Side-chain replacements in a minibinder for an Alteromonadales orphan protein

The target is an orphan protein from Alteromonadales, possibly a single domain of it. Its site lies mostly on strands, where acidic side chains accompany hydrophobic and aromatic ones.

Target sequence: MQRLLLVLALLFMGAGSAAAHQLKASITTILFNQRTHNIEVMQRYYLHDAEHAVKEFINPKADIVGNEKTRQQFSDYVLKNFQIARLDGTEIPLKTVGYEVDGPHFWVYQEVPIPTAMKGVKVRQKALQDLWPDQVNLVNVERAGDIQSVEFHEKDNWLAISF

Starting binder, 76 residues: MTYDPDDAYVAVVRTPDGGYRAILLDADIVGDPDSPRKIDLPEPSPDRDRILELAAMRAMRSRGELDRNVNVVVLD

In silico complex, binder last:
Amino acid sequence: MQRLLLVLALLFMGAGSAAAHQLKASITTILFNQRTHNIEVMQRYYLHDAEHAVKEFINPKADIVGNEKTRQQFSDYVLKNFQIARLDGTEIPLKTVGYEVDGPHFWVYQEVPIPTAMKGVKVRQKALQDLWPDQVNLVNVERAGDIQSVEFHEKDNWLAISF
Amino acid sequence: MTYDPDDAYVAVVRTPDGGYRAILLDADIVGDPDSPRKIDLPEPSPDRDRILELAAMRAMRSRGELDRNVNVVVLD
Repeated sequence: MQRLLLVLALLFMGAGSAAAHQLKASITTILFNQRTHNIEVMQRYYLHDAEHAVKEFINPKADIVGNEKTRQQFSDYVLKNFQIARLDGTEIPLKTVGYEVDGPHFWVYQEVPIPTAMKGVKVRQKALQDLWPDQVNLVNVERAGDIQSVEFHEKDNWLAISF
Repeated sequence: MTYDPDDAYVAVVRTPDGGYRAILLDADIVGDPDSPRKIDLPEPSPDRDRILELAAMRAMRSRGELDRNVNVVVLD
């Protein structure tokens, strides 16, 4: 009886660890870069999640490492699910710089000249939440040496960050 | 070309085999033997437009960490 209980306890600890490694998350940095005069946006996703999303939406045989079309499809999906706006709600149209696979991650890059007289920014980050309701999208807004972090959960839409 | 002393530069150049690569034109970033490299440069490629895109993306990631502007230039 004692050995069976020890084995069951070890199995539960292992299952918990495996579940933690499968957490659905992303990280986005929005840098207000006064040297370039641009808002610079860098989004990072787990590569496996990006491939899984294209398989679910478009092509069950998608190959994100080997197929440029798969990479483009994921990038286009991400861009449709991420926007920034002025505090008055006026959307700021981001320009795509590019996307890449780098190690275990997929990166998406955007930029736009900093609009004048910004007192804050509104952000919408919905990527992967239509597939996985437990997806957490962390957004870091970096400006003038300060970092403000906001978590986007499925119930969130537009959230405001004041400077 | 005239360099801004406050900036770093990622130059896209031709390789001897006819392809393209990125190099750093700021010795303070590359030449410091005791500092880790702050910019991960892309592998060489025959695709010039792809190297330009990758150089821009890698420069973008580095600007916050280096507290410097990082420009992409072409020297071919």

The binder lays a helix across these strands. Its Met57 and Met60 rest around target Tyr109, while its Arg58, Arg61 and Arg63 pair with target carboxylates. All structures and binding effects here come from computation, not measurement. Each round alters the template, meaning the best design so far.

Round 1. Arg58→Ser/Arg61→Trp/Gly64→Val: keep or toss? Prediction: toss; modelled binding worsens.

In the template helix, Arg58 forms a salt bridge with target Glu100, and Arg61 bridges to Glu100 and Asp102 while lying against Trp107 and Tyr109. Binder Gly64 only grazes target Leu31. The variant cannot be placed reliably, perhaps because serine and tryptophan offer the acidic patch no positive charge.

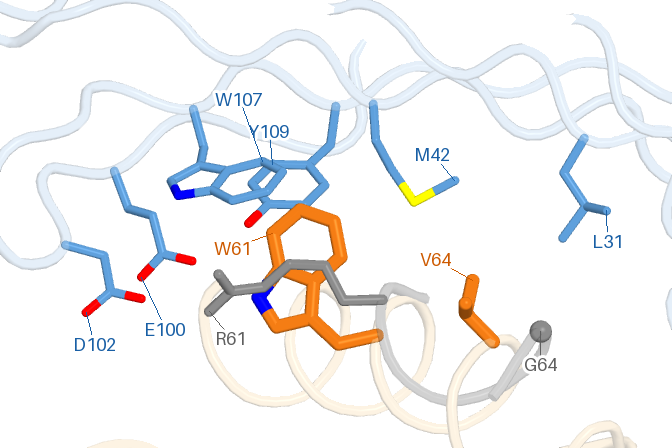
Arg61→Trp/Gly64→Val near target Leu31, Glu100, Asp102 and Trp107, with old side chains gray, new ones orange and target residues blue. In every panel, a dashed line is a polar contact in that particular model; the description keeps to bonds found in a majority of the models.

Round 2. Is Asp6→Leu/Arg61→Glu/Asp67→His likely to gain or lose affinity? Prediction: likely to lose it.

Binder loop residues Asp6 and Asp67 sit by target Arg35, the latter making a backbone hydrogen bond. No dependable bound structure emerges after the change. A plausible cause is binder Glu61, which would face target Glu100 and Asp102 with a repelling charge.

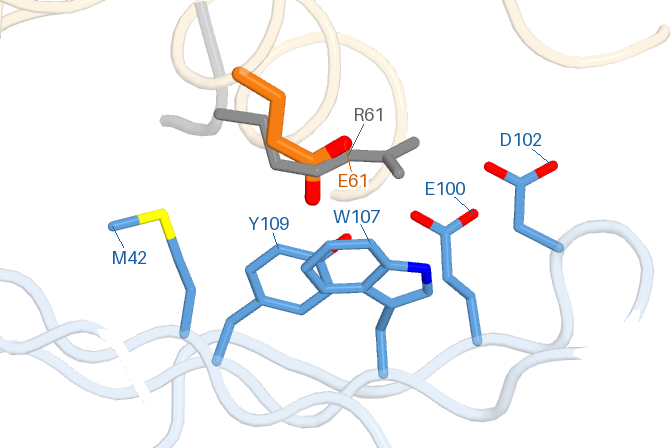
Arg61→Glu beside target Glu100, Asp102, Trp107 and Tyr109.

Round 3. Should Met57→Ser/Arg63→Tyr go into affinity maturation? Prediction: no; it is expected to undermine binding.

Binder Met57 covers target Gly98, Tyr99, Glu100 and Tyr109, while binder Arg63 leans on target Thr36 and pairs with Glu40. The variant's placement is uncertain. It gives up both bulk and charge, and either loss could matter.

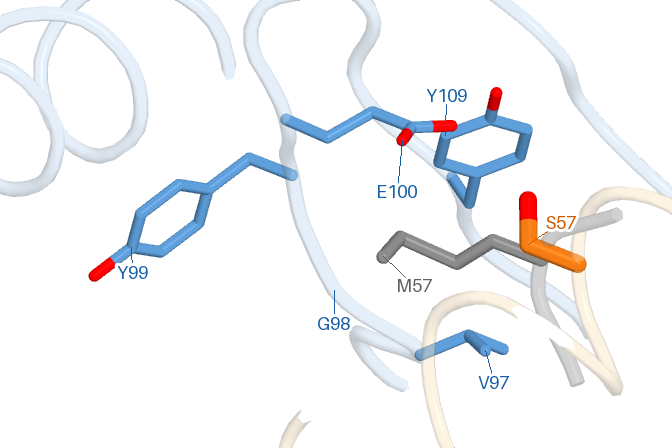
Met57→Ser beside target Gly98, Tyr99, Glu100 and Tyr109.

Round 4. Glu53→Val/Met57→Ile/Asp67→Glu: keep or toss? Prediction: toss; computed binding weakens.

Binder Glu53 skims target Val97 and Gly98, one helical turn from Met57, and binder Asp67 meets target Arg35. Valine and isoleucine branch close to the backbone and may fit this stretch of helix poorly, though there is no trustworthy complex to confirm it.

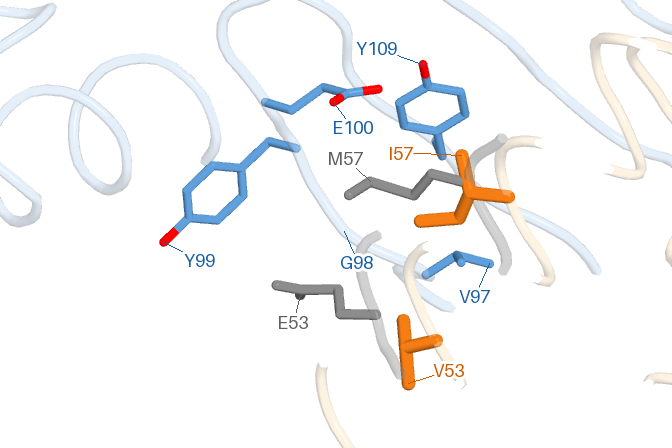
Glu53→Val/Met57→Ile near target Val97, Gly98 and Tyr109.

Round 5. Would Pro44→Val/Pro46→Asp gain or lose affinity? Prediction: a loss is likely.

Both prolines lie in a binder loop without lasting target contact, yet the variant has no well-defined binding position. Contacts do not explain this; the prolines may help hold the loop's shape.

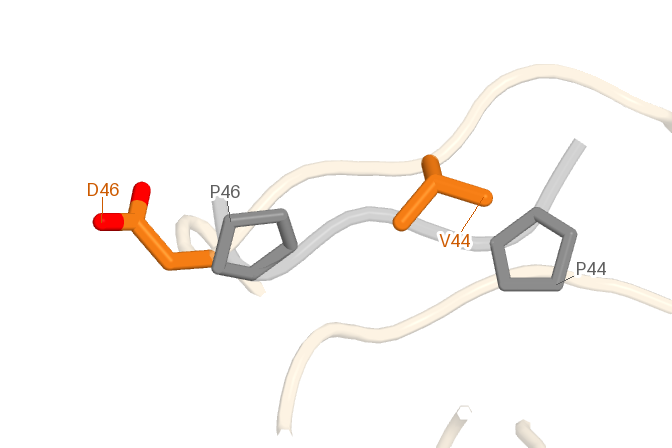
Pro44→Val/Pro46→Asp, with no target residue close enough to draw.

Round 6. Does Pro5→Glu/Met57→Ser/Gly64→Tyr belong in affinity maturation? Prediction: yes; it boosts modelled binding greatly and becomes the template.

Where glycine hardly reached target Leu31, binder Tyr64 lies against Thr29, Leu31, Met42 and Glu142 and hydrogen-bonds to Glu142. Binder Ser57 trades methionine's broad coverage for a hydrogen bond to the backbone of target Tyr99, still touching Tyr109. Binder position 5 stays off the interface. Elsewhere, binder Arg50 gains a salt bridge to target Glu68, and binder Asn69 leaves target Arg35. Tyrosine's ring and hydroxyl seem well suited to a partly hydrophobic, partly polar patch, but no replacement here is tested alone.

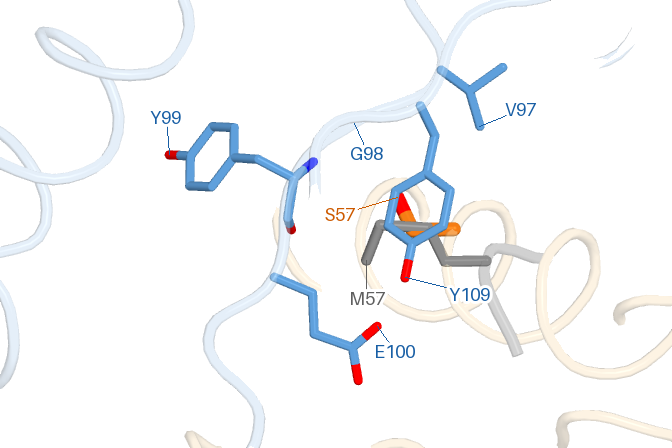
Met57→Ser beside target Val97, Tyr99 and Tyr109.

Round 7. Arg50→Lys/Glu53→Val/Arg58→Gln: keep or toss? Prediction: toss; computed binding worsens sharply.

Template Arg50 pairs with target Glu68, and template Arg58 now reaches both Glu100 and Asp102. Glutamine cannot form salt bridges, lysine has a shorter reach, and valine at the marginal position 53 favors helices less. Any of these could explain why the variant finds no clear fit.

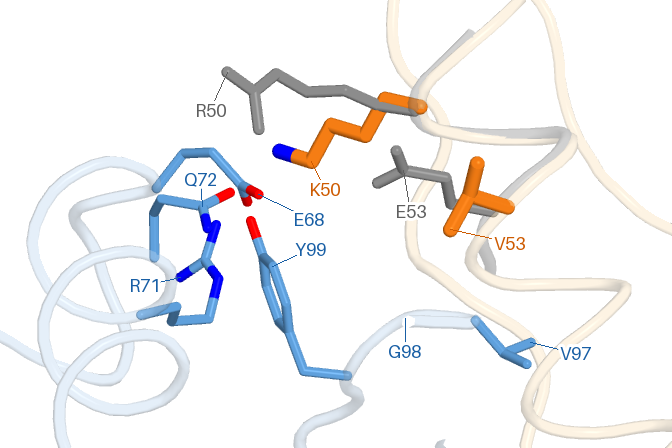
Arg50→Lys/Glu53→Val near target Glu68, Arg71, Val97 and Tyr99.

Round 8. Is Ser45→Asp/Met60→Ile likely to gain or lose affinity? Prediction: likely neither; affinity probably holds, and the template stays.

Binder Ile60 keeps methionine's contacts with target Glu40, Met42, Val97 and Tyr109, but not Glu111. Binder Arg61 picks up target Met42, while binder Arg50 loses its packing against target Glu68. Position 45, in a binder loop, remains unengaged. The shorter hydrophobic side chain at 60 appears sufficient.

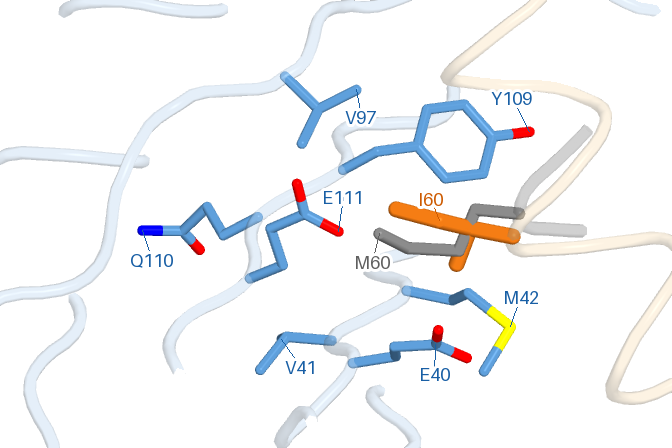
Met60→Ile among target Glu40, Met42, Val97, Tyr109 and Glu111.

Round 9. Should Ser45→Asp/Ser62→Asp go into affinity maturation? Prediction: no; it seems to weaken modelled binding.

Neither binder position holds on to the target before or after, but binder Arg50 now sits near the like-charged target Arg71. That repulsion may contribute, as may placing aspartate, a poor helix former, at helical position 62 near an acidic site.

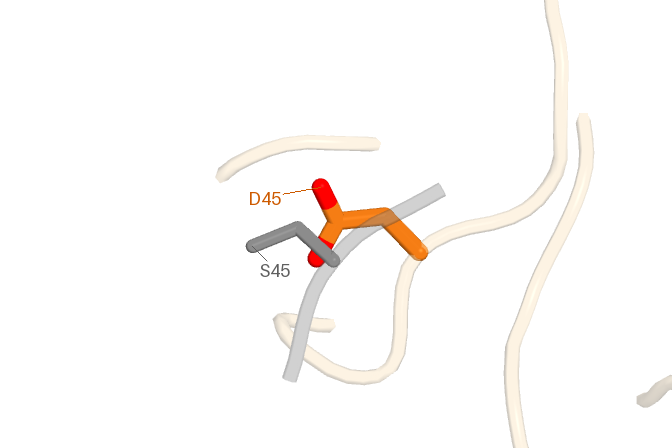
Ser45→Asp, with no target residue near enough to show.

Round 10. Ala56→Trp/Arg61→Tyr: keep or toss? Prediction: toss; expected binding is far worse.

Binder Ala56 just brushes target Val97, and tryptophan may be too large there. Tyrosine at binder position 61 could in principle lie against target Trp107 and Tyr109, but cannot replace the salt bridges to Glu100 and Asp102. No convincing complex results.

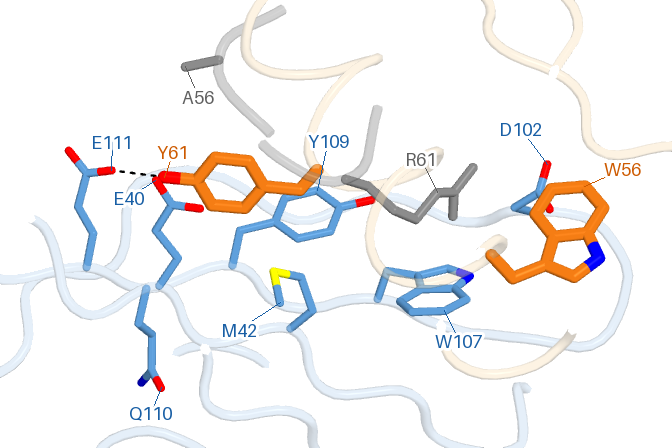
Ala56→Trp/Arg61→Tyr with target Met42, Asp102, Trp107 and Tyr109.

Round 11. Would Ser57→Met/Met60→Ala/Tyr64→Gly gain or lose affinity? Prediction: a large loss is likely.

Binder positions 57 and 64 revert to their starting residues, removing the ring that covers target Leu31 and Met42. Alanine at 60 is also probably too short to span target Met42, Val97 and Tyr109. The bound arrangement becomes uncertain, plausibly because so much packing surface disappears at once.

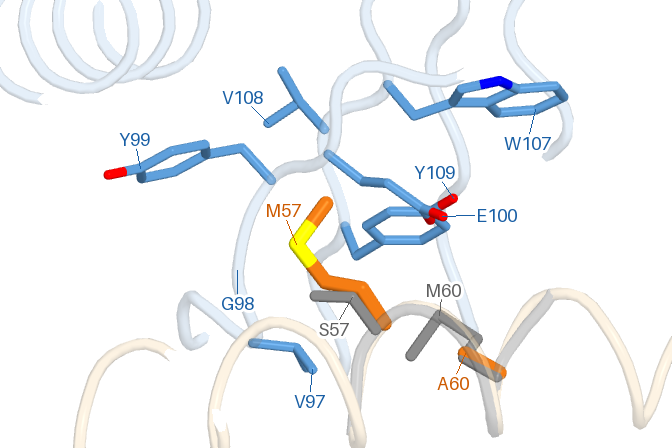
Ser57→Met/Met60→Ala near target Val97, Tyr99 and Tyr109.

Round 12. Does Ala56→Lys/Asp67→Tyr belong in affinity maturation? Prediction: no; it is expected to reduce binding.

Template Asp67 holds target Arg35 through a backbone hydrogen bond and a salt bridge, and tyrosine keeps neither. Binder Lys56, like alanine, scarcely meets target Val97, and binder Arg50 loses packing against target Glu68. The lost loop attachment is the likeliest cost.

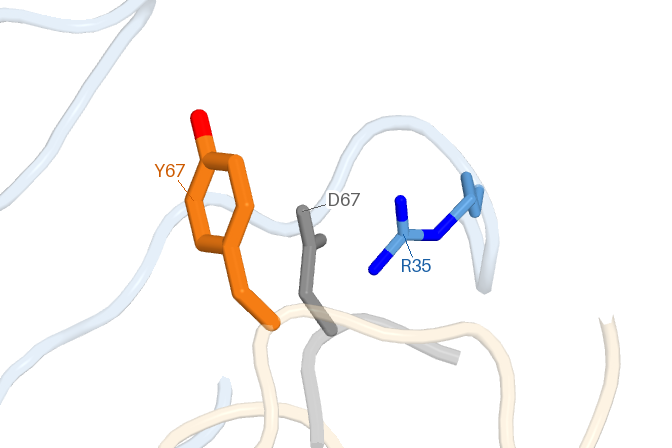
Asp67→Tyr beside target Arg35.

Round 13. Glu43→Trp/Arg63→Glu: keep or toss? Prediction: toss; modelled binding falls steeply.

Binder Glu43, in a loop, lightly touches target Arg71, while binder Arg63 pairs with target Glu40. The variant has no reliable placement. Reversing the charge at 63 would turn attraction into repulsion, although the bulky tryptophan may share the blame.

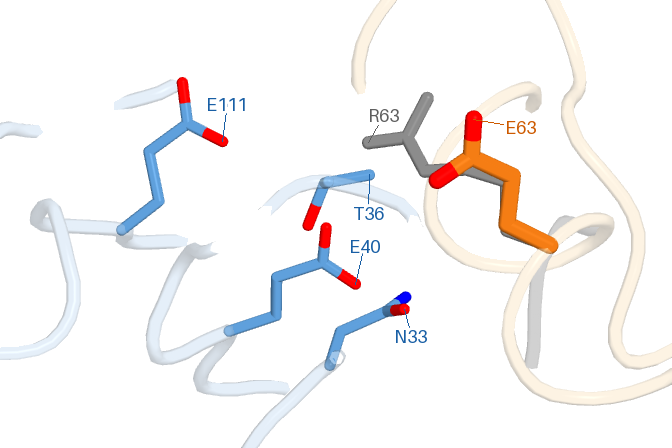
Arg63→Glu near target Asn33, Thr36, Glu40 and Glu111.

Round 14. Is Leu25→Ala/Met60→Ile likely to gain or lose affinity? Prediction: likely to gain, and this becomes the template.

Binder Ile60 again rests on target Glu40, Met42, Val97 and Tyr109, giving up Glu111. Position 25, on a binder strand, makes no lasting target contact as either residue, so these contacts do not explain the gain. Since Met60→Ile also appears in the neutral round 8, Leu25→Ala may help indirectly, or Ser45→Asp may have masked a benefit there.

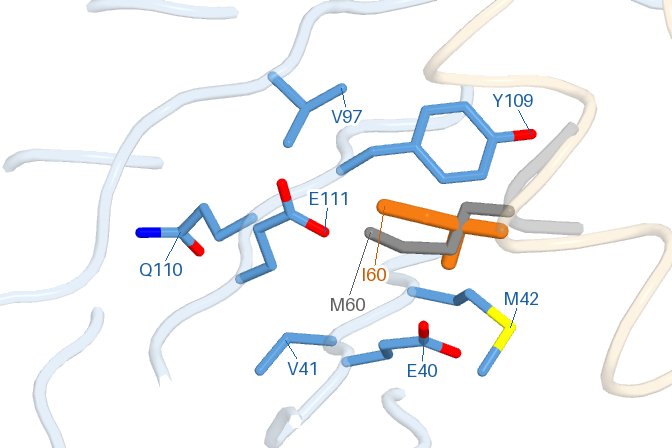
Met60→Ile among target Glu40, Met42, Val97, Tyr109 and Glu111.

Round 15. Should Ala56→Phe/Arg63→Tyr go into affinity maturation? Prediction: no; it seems to undermine computed binding severely.

Tyrosine cannot reproduce binder Arg63's salt bridge to target Glu40, and phenylalanine may crowd target Val97, which alanine only skirts. The complex is left unresolved, as with the earlier replacements of Arg63, though each came with another change.

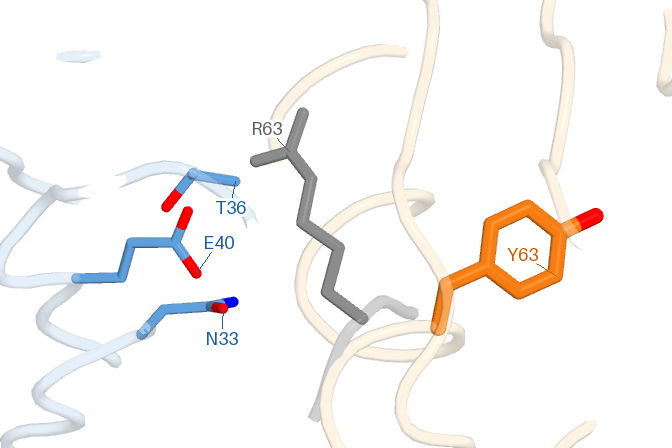
Arg63→Tyr near target Asn33, Thr36 and Glu40.

Round 16. Leu54→Arg/Arg61→Gln: keep or toss? Prediction: toss; expected binding is much weaker.

Binder Leu54 rests against target Glu100, so an arginine there might seem able to supply the charge removed from position 61. Yet no credible fit appears. This suggests that the charge's location matters, with Arg61 meeting the target's acids and aromatic rings together, or that leucine's packing is itself valuable.

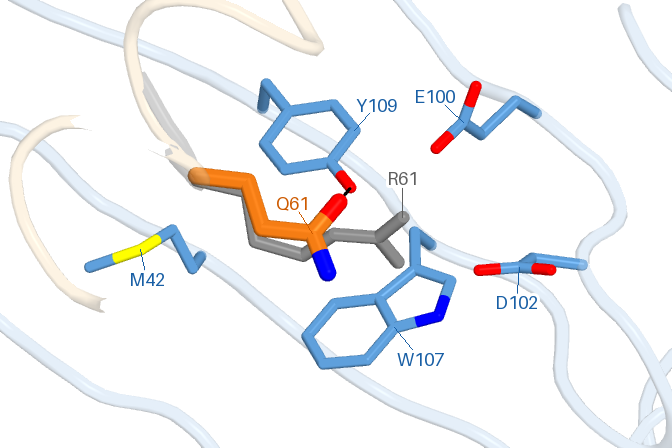
Arg61→Gln beside target Glu100, Asp102, Trp107 and Tyr109.

Round 17. Would Ser57→Met/Ile60→Leu gain or lose affinity? Prediction: it is likely to lose affinity.

In this template Ser57 touches only target Tyr109, whereas methionine also spreads from Val97 to Glu100. Binder Leu60 meets the same residues as isoleucine. Binder Arg61 gains a hydrogen bond to target Tyr109, and binder Asn69 returns to target Arg35. However, binder Glu43 and Arg50 lose their respective salt bridges to target Arg71 and Glu68, and binder Leu54 leaves target Glu100. Extra local packing may shift the helix at the expense of contacts farther away.

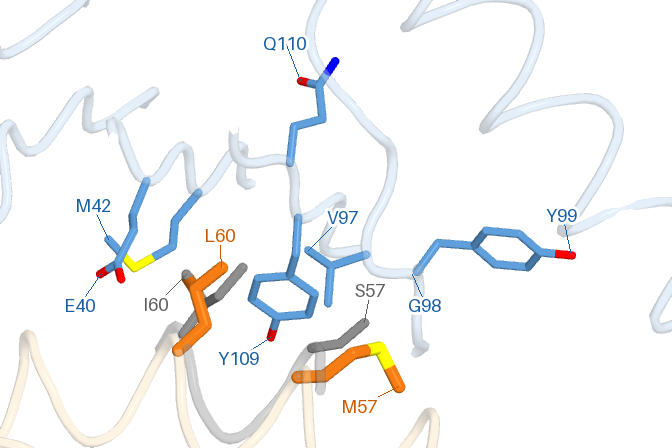
Ser57→Met/Ile60→Leu near target Met42, Val97, Tyr99 and Tyr109.

Round 18. Does Arg58→Lys/Asp67→Trp/Arg68→Tyr belong in affinity maturation? Prediction: no; modelled binding suffers greatly.

Binder Lys58 keeps the salt bridge to target Glu100 but not Asp102. In the binder loop, Trp67 loses the hold on target Arg35, and Tyr68 loses a faint contact with it. Binder Glu43 and Leu54 part from target Arg71 and Glu100, while binder Asp40 approaches the like-charged target Asp102. Binder Arg61 and Asn69 make the same gains as in round 17, apparently too little to compensate.

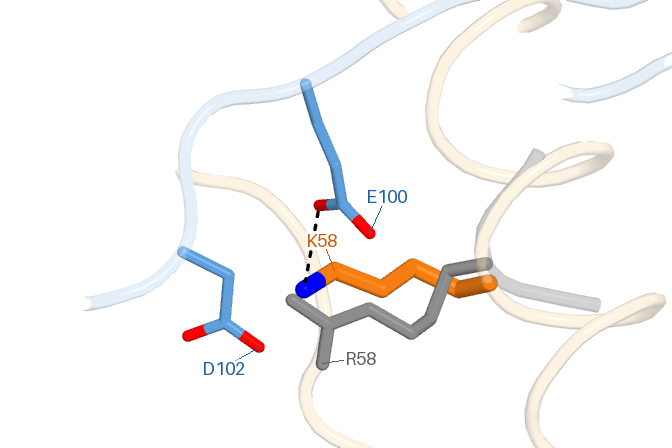
Arg58→Lys beside target Glu100 and Asp102.

The best design is the template from round 14. It carries Pro5→Glu/Leu25→Ala/Met57→Ser/Met60→Ile/Gly64→Tyr and is predicted to bind far better than the start.

Final binder: MTYDEDDAYVAVVRTPDGGYRAILADADIVGDPDSPRKIDLPEPSPDRDRILELAASRAIRSRYELDRNVNVVVLD

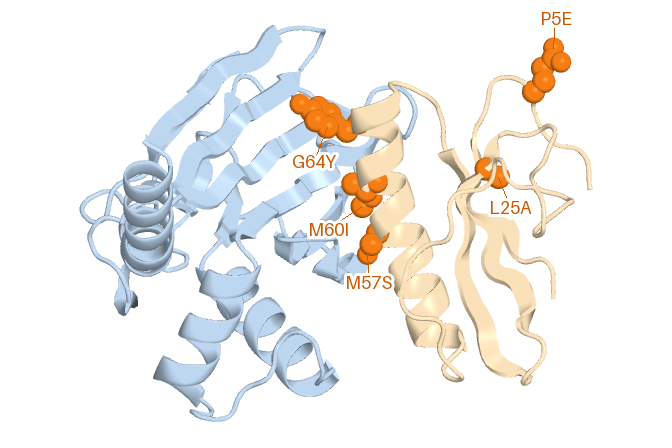
The whole final complex, with the target pale blue, the binder pale orange and side chains that differ from the start as orange spheres.

For this target, the predictions favor a helix that combines arginines with well-placed packing groups. Binder Arg58 and Arg61 pair with target Glu100 and Asp102, with Arg61 also lying on Trp107 and Tyr109. Binder Arg63 and Arg50 pair with target Glu40 and Glu68, respectively. For packing, the favored binder has tyrosine at 64, reaching target Leu31, Met42 and Glu142, and isoleucine or methionine at 60, over target Val97 and Tyr109, accompanied by a small serine at 57 and leucine at 54. Acidic binder loop residues, Glu43 and Asp67, meet target Arg71 and Arg35.

The predictions disfavor designs that neutralize or reverse the interface arginines, put aromatic rings at binder positions 56 or 67, strip back positions 60 and 64 together, or replace the prolines at 44 and 46. Because every round combines replacements, these preferences are firmer for the combinations than for any single residue.